The surface that this nanobody covered, on a TIR domain-containing protein from Archangium violaceum, comprised the end of a helix, the loop following it and parts of several neighbouring segments. It mixed leucines and prolines with polar and charged side chains.

Target sequence: MVGRLLEVRLPAMSGDYQYDVFLSYRRKWPALDWVQNHFYQRLEGLLGEALPHPPRIFMDTREIETGQEWPLVLQEALKSSRCIVTVWSAEYFRSPWCVAELKSMLKREQLLGYRTESHPDRRLVYPVLFSDGKLLPDYTQGILYRDLREWSIPDPVFAQSKKIIGFHKEMMKLTEELSKLILEAPPWQDNWPIDIPEVSSATTIPVPRLP

Starting nanobody sequence: DVQLVESGGGLVQAGGSLRLSCAASGFTSSDHIRYWGRQAPGKGREWVSGIDQDGSATAYASSVKGRFTISRDNAKNTLYLQMNNLKPEDTALYYCVKPAGDSDVFIHFVLYFFYWGQGTQVTVSS

The predicted pose of the binder on its target:
Amino acid sequence: MVGRLLEVRLPAMSGDYQYDVFLSYRRKWPALDWVQNHFYQRLEGLLGEALPHPPRIFMDTREIETGQEWPLVLQEALKSSRCIVTVWSAEYFRSPWCVAELKSMLKREQLLGYRTESHPDRRLVYPVLFSDGKLLPDYTQGILYRDLREWSIPDPVFAQSKKIIGFHKEMMKLTEELSKLILEAPPWQDNWPIDIPEVSSATTIPVPRLP
Amino acid sequence: DVQLVESGGGLVQAGGSLRLSCAASGFTSSDHIRYWGRQAPGKGREWVSGIDQDGSATAYASSVKGRFTISRDNAKNTLYLQMNNLKPEDTALYYCVKPAGDSDVFIHFVLYFFYWGQGTQVTVSS
Repeated sequence: MVGRLLEVRLPAMSGDYQYDVFLSYRRKWPALDWVQNHFYQRLEGLLGEALPHPPRIFMDTREIETGQEWPLVLQEALKSSRCIVTVWSAEYFRSPWCVAELKSMLKREQLLGYRTESHPDRRLVYPVLFSDGKLLPDYTQGILYRDLREWSIPDPVFAQSKKIIGFHKEMMKLTEELSKLILEAPPWQDNWPIDIPEVSSATTIPVPRLP
Repeated sequence: DVQLVESGGGLVQAGGSLRLSCAASGFTSSDHIRYWGRQAPGKGREWVSGIDQDGSATAYASSVKGRFTISRDNAKNTLYLQMNNLKPEDTALYYCVKPAGDSDVFIHFVLYFFYWGQGTQVTVSS
């Protein structure tokens, strides 16, 4: 939703999940390059080996343009995703849109009673730690994550390093765990909660033009 | 002090209906996601249904979906569970539940603690 000045209705859902995984990451170096060069292809390939169907992963590679309607595309994808994989870089938590994606799925978990006495091992949020996490917000406390900092090298040359074997083993463990989240996901419903970041409506500042 | 008082339980024949209520005090109910849970004889506690702060989003266990409806009246600090087409396997002690955590800012932070009411017994005879 784009503030109070524009009333944006969420689009009608398709009647089932469209994606197994919503891949949430900050589209800024170094996480962007790491996801595009190393993480996504291994996630997709190994998850395909772990699932009885081809994996459907939402990954928006386009930047959100100024004045464009970010919320509709990402909101629809998020509501239509069984779970979320979040790449926790320092810049991830500085993005209101990334935080909204994470919080929406955390609210879905809470609505379902996940991570409680009734469902202590059920989850929809699968975080990976990309960079040093001293800036982790309080609302992430108690959320288990997979620590990938040893392998968070964005440069393409990483694929030729000796570390790639360890990274592959970690990705195998990740995709095995993630496949369980996907297969155990609750039935789709059209009213999954969404936490939409507020867009500032307070500023109509004349922009200096033409020098 | 948080207090949760369930009512509306009873003995009912299979196919019947009951409406459970939970009167809450000691907190602002509209700040929290709320739940119904149940415990059948000899079984552990089972999550039944959840509802978000304004009632716009709900979720149900597969065993009750389509038959039970969770709702809330925030002006009265009251949570409801409408139970239709009851079956003998629905026999249980039903609890209303509140997460122990603070406001929406910490909704995921502390899901390890809950306040539970004393429960209201629902018995479904064949």

All structures, gains, losses and ties described here were computed rather than measured. Residues were numbered sequentially along each chain, not by an antibody scheme.

At the start, binder Ile33 and Tyr35 in CDR1 lay against target Gln110, with Tyr35 hydrogen-bonded to its backbone. Framework Trp47 covered target Leu112 and His119. In CDR2, Ala57 and Ala59 met target Pro193 and Leu111 respectively, and Thr58 made a backbone hydrogen bond to target Gln189. Phe114 in CDR3 rested on target Thr116. Each round was compared with the best design so far, called the reference.

In round 1, under the F106L and I107V swaps, the interaction was predicted to be essentially unaffected. In CDR3, Leu106 reached target Tyr139, where phenylalanine had lacked a steady partner, while Val107 lost a faint contact with target Gln110. The starting design remained the reference.

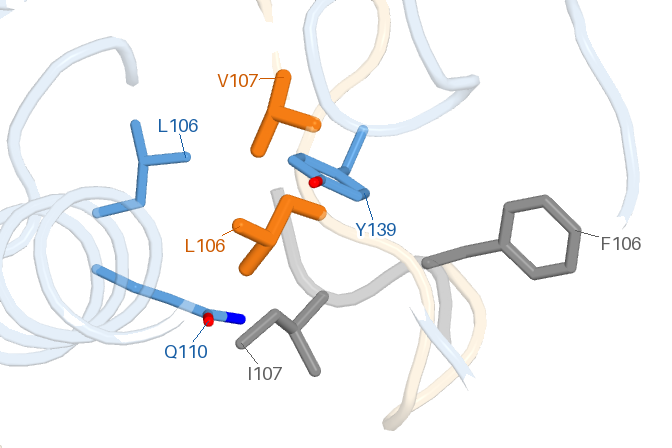
F106L and I107V near target Leu106, Gln110 and Tyr139, with old side chains gray, new ones orange and target residues blue. Dashes in these pictures mark polar contacts in a single prediction; a bond that most other predictions lack is treated as absent in the text.

Round 2 introduced G50S and P99R, and the computed effect was unfavorable for binding. Gly50 in CDR2 had grazed target Leu111, and Pro99 in CDR3 had grazed target Gln110. The variant could not be placed reliably on the target, and neither swap could be singled out.

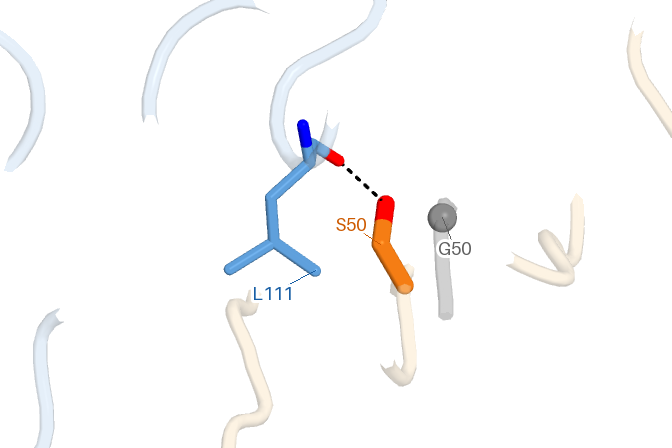
G50S beside target Leu111.

In round 3, with F106Q and F109W, the modelled interaction was preserved. Neither CDR3 phenylalanine had held a steady contact, and of their replacements only Trp109 brushed the target, at Arg115 and Gly142. The swaps were not kept.

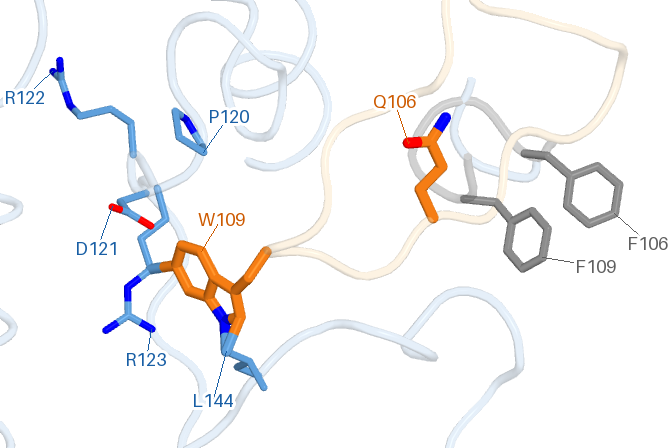
F106Q and F109W with target Pro120, Asp121, Arg122, Arg123 and Leu144.

For I33V and R34M in round 4, the predicted outcome was a loss of affinity. In CDR1, Ile33 had pressed against target Gln110, whereas Arg34 had no stable partner across the interface. Without a dependable pose for the variant, the cause remained open.

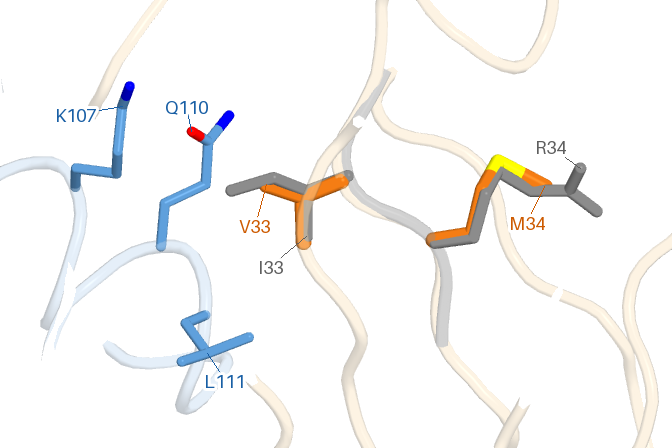
I33V and R34M near target Lys107, Gln110 and Leu111.

Under G50Y and F109N in round 5, binding was predicted to be disfavored. Binder Phe109 had made no steady contact, and the variant's placement was uncertain. A second setback involving binder Gly50 suggested little room for a side chain near target Leu111.

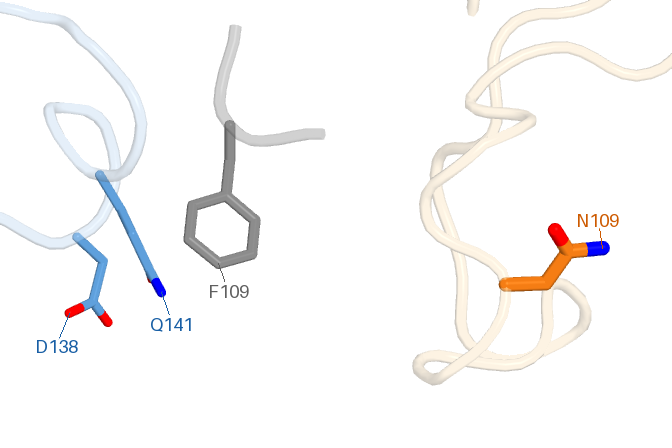
F109N overlaid on the earlier pose, near target Asp138 and Gln141.

Round 6 brought L111I and F114L, and the computed effect was strongly favorable. Binder Leu111 had only skimmed target Arg115 and Thr116, but Ile111 settled against target Thr116 and Pro120. Leu114 kept the contact with target Thr116 and added Glu117, while binder Phe106 gained packing on target Leu106. Together, the reshaped CDR3 side chains apparently fitted the target loop better, and this variant became the reference.

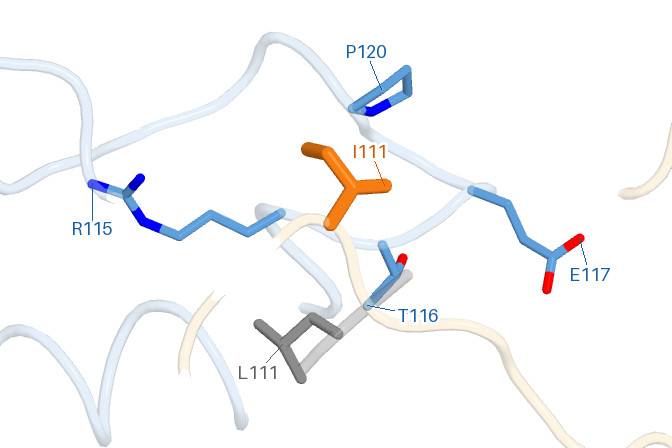
L111I among target Arg115, Thr116, Glu117 and Pro120.

In round 7, with I33V and D52E, the modelled interaction was greatly weakened. Binder Ile33 had lain against target Gln110 and Leu111, and Asp52 in CDR2 had lightly touched target Lys107 and Leu111. Both swaps altered the face meeting this helix, but no reliable pose emerged to explain the loss.

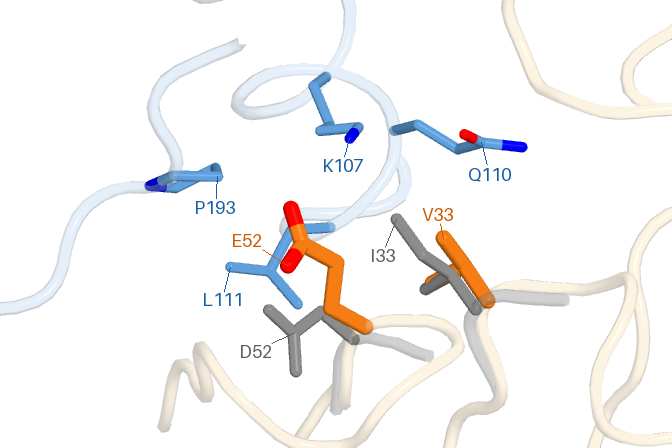
I33V and D52E near target Lys107, Gln110, Leu111 and Pro193.

For V105F and F109K in round 8, the prediction was a gain of affinity. The contacts did not explain it. In CDR3, Phe105 only grazed target Gln110, where valine had packed, and Lys109 kept faint contacts with target Gln141 and Gly142 but not Ile143. Binder Phe106 also lost its packing on target Leu106. Both swaps were carried forward.

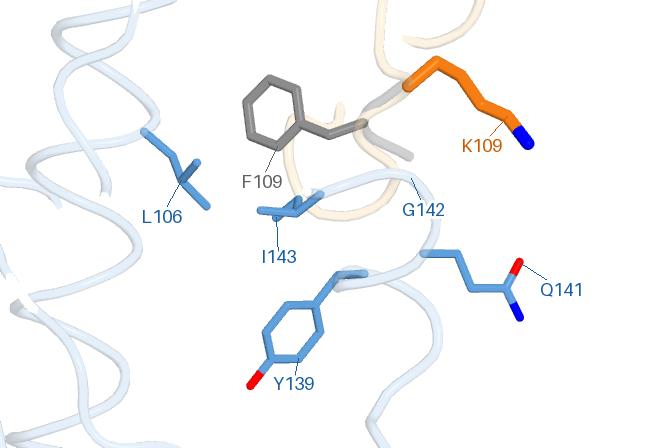
F109K with target Leu106, Tyr139, Gln141, Gly142 and Ile143.

Under I51Y and I111V in round 9, the interaction was predicted to be strongly disfavored. Ile51 in CDR2 had barely reached target Leu111, while binder Ile111 had sat against target Thr116 and Pro120. Shortening that side chain or adding a bulky tyrosine might have spoiled the fit, but the variant gave no trustworthy pose.

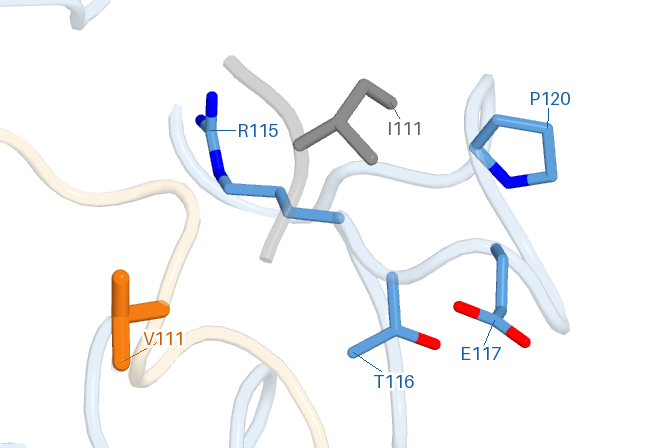
I111V overlaid on the earlier pose, among target Arg115, Thr116, Glu117 and Pro120.

Round 10 paired Q53W with F106A, and the computed effect was highly unfavorable. Gln53 in CDR2 had brushed target Lys107, and binder Phe106 had no steady partner. These sparse contacts did not account for so large a loss, and the new binding geometry was unresolved.

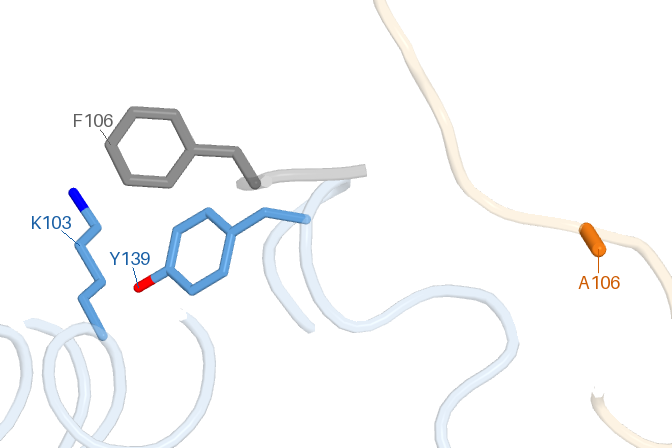
F106A overlaid on the earlier pose, near target Lys103 and Tyr139.

In round 11, with F113N and L114N, the modelled interaction was severely weakened. Binder Leu114 had packed against target Thr116 and Glu117 and made a backbone hydrogen bond to the latter. Asn114 lost the bond and merely skimmed both residues, while Asn113 lost the phenylalanine's light touch on Glu117. Small polar amides probably could not supply the nonpolar surface that held this stretch against the loop.

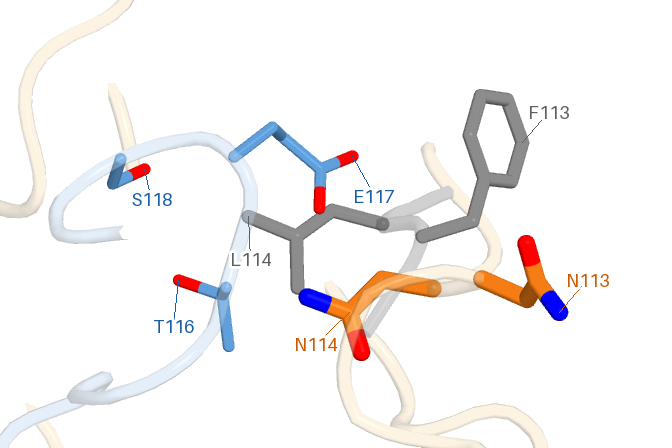
F113N and L114N beside target Thr116, Glu117 and Ser118.

For I33V and F113P in round 12, the predicted outcome was higher affinity. Binder Val33 retained target Gln110 but lost target Leu111, and Pro113 grazed target Glu117 as phenylalanine had. The contacts offered no explanation, although proline may have stiffened CDR3 usefully. Valine's tolerance here hinted that R34M and D52E had driven the losses in rounds 4 and 7, albeit in different backgrounds. This variant became the reference.

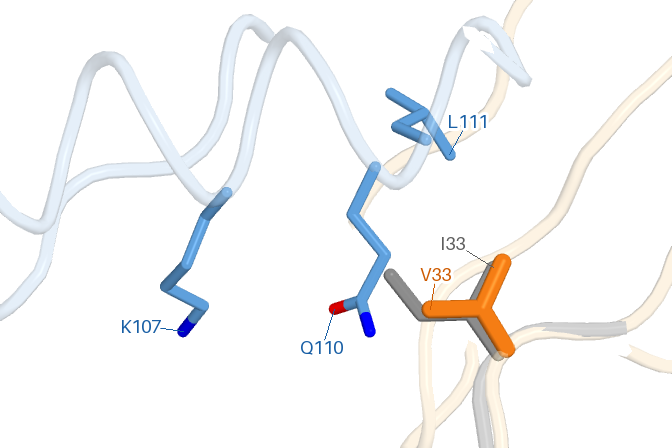
I33V near target Lys107, Gln110 and Leu111.

Under D52L and Y112I in round 13, binding was predicted to be favored. Where binder Asp52 had only brushed target Leu111, leucine nestled against target Lys107, Leu111 and Pro193. That patch, including the lysine's hydrocarbon stem, plausibly suited a nonpolar group better than either aspartate or glutamate. In CDR3, Ile112 kept the tyrosine's packing on target Thr116 and its backbone-to-backbone hydrogen bond with Arg115, and added one with Glu117. Both swaps were kept, though their contributions could not be separated.

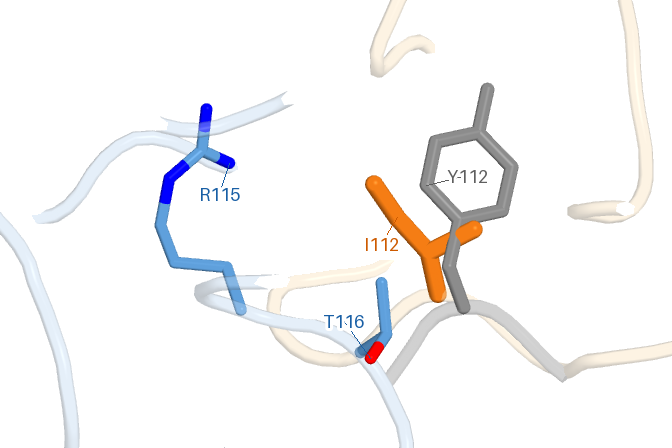
Y112I beside target Arg115 and Thr116.

Round 14 introduced I107R and H108L, and the computed effect was roughly neutral. Binder position 107 shifted its faint contacts from target Asp138 and Gln141 to Gln141 and Gly142. Leu108 lay against target Arg115 and Ile143, where histidine had made no steady contact. The extra packing brought no clear net benefit, and the reference stood.

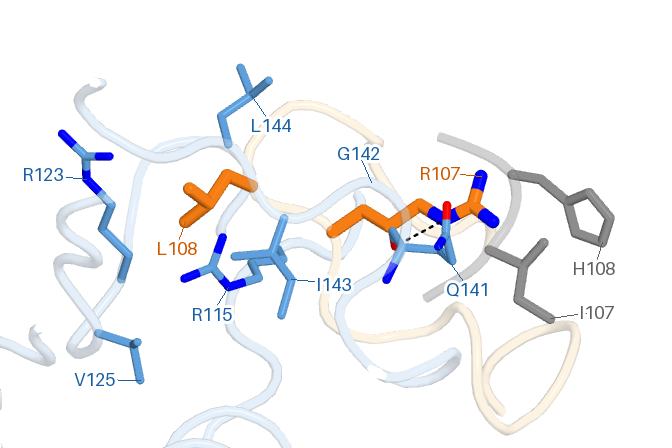
I107R and H108L near target Arg115, Gln141, Gly142 and Ile143.

In round 15, with D104I and I107R, the modelled interaction was maintained. These CDR3 positions lost light contacts, the first with target Tyr139 and the second with target Asp138 and Gln141, and binder Leu52 no longer packed against target Lys107. Those contacts therefore seemed dispensable, and the reference was unchanged.

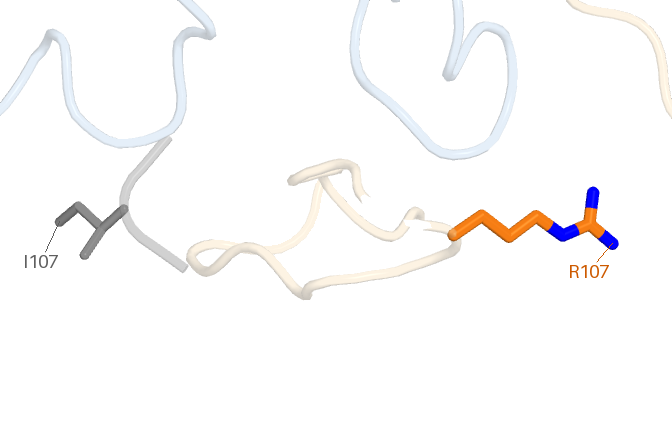
I107R, with no target residue close enough to be drawn.

For G50D and I107L in round 16, the prediction was a large loss of affinity. Binder Gly50 had grazed target Leu111, Ile107 had grazed target Asp138 and Gln141, and the variant could not be positioned with confidence. Position 107 had tolerated other swaps, whereas every variant replacing Gly50 had fared worse, so G50D was the likelier cause. Neither swap was kept.

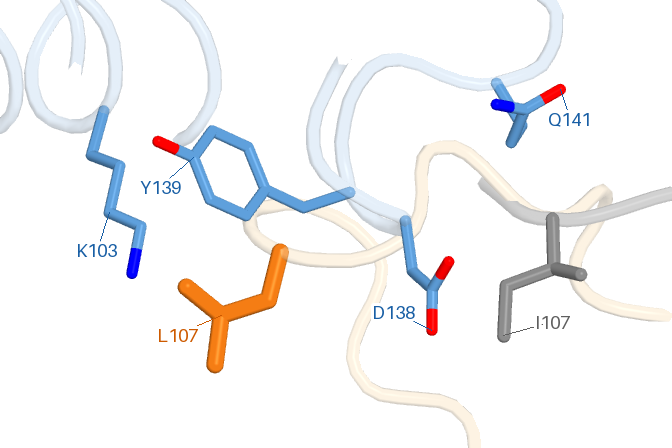
I107L overlaid on the earlier pose, near target Lys103, Asp138, Tyr139 and Gln141.

The best design overall came from round 13. It carried I33V, D52L, V105F, F109K, L111I, Y112I, F113P and F114L, had a confidently modelled interface, and was predicted to bind far better than the start.

Final nanobody sequence: DVQLVESGGGLVQAGGSLRLSCAASGFTSSDHVRYWGRQAPGKGREWVSGILQDGSATAYASSVKGRFTISRDNAKNTLYLQMNNLKPEDTALYYCVKPAGDSDFFIHKVIIPLYWGQGTQVTVSS

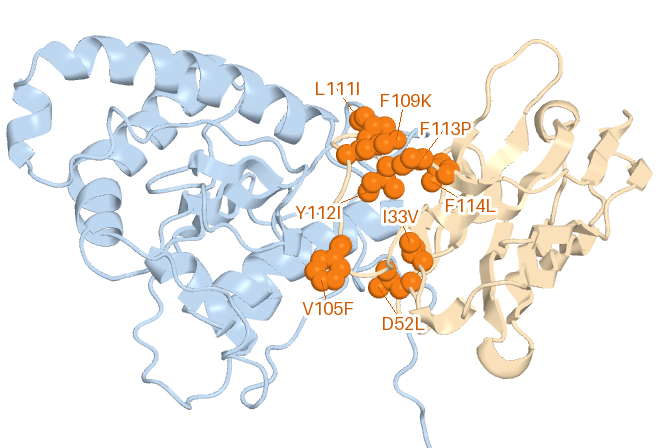
The whole final complex, with the target pale blue, the binder pale orange and side chains that differ from the start as orange spheres.

Overall, the predictions favored a binder that laid CDR3 along the target loop from Arg115 to Pro120. Branched aliphatic side chains at binder positions 111, 112 and 114 gathered around target Thr116, while backbone hydrogen bonds secured target Arg115 and Glu117. Binder position 113 accommodated proline. Earlier in the final CDR3, Ser103 made a backbone hydrogen bond to target Gln110, Phe105 met target Asp138 and Tyr139, Phe106 met target Gln110 and Arg115, and Val110 met target Gly142 and Leu144.

At the target helix, the favored design placed a small branched residue at binder position 33 against target Gln110, and leucine at 52 against target Leu111 and Pro193. Binder Tyr35, Trp47, Thr58 and Ala59 made contacts in both the starting and final designs but were never varied, and positions 107 to 109 appeared comparatively permissive. Because all swaps came in pairs, these individual preferences remained inferences. The predictions argued against any of the side chains tried in place of binder Gly50, an acidic residue at 52 and paired asparagines at 113 and 114, and more tentatively against replacing Arg34 or shortening Ile111.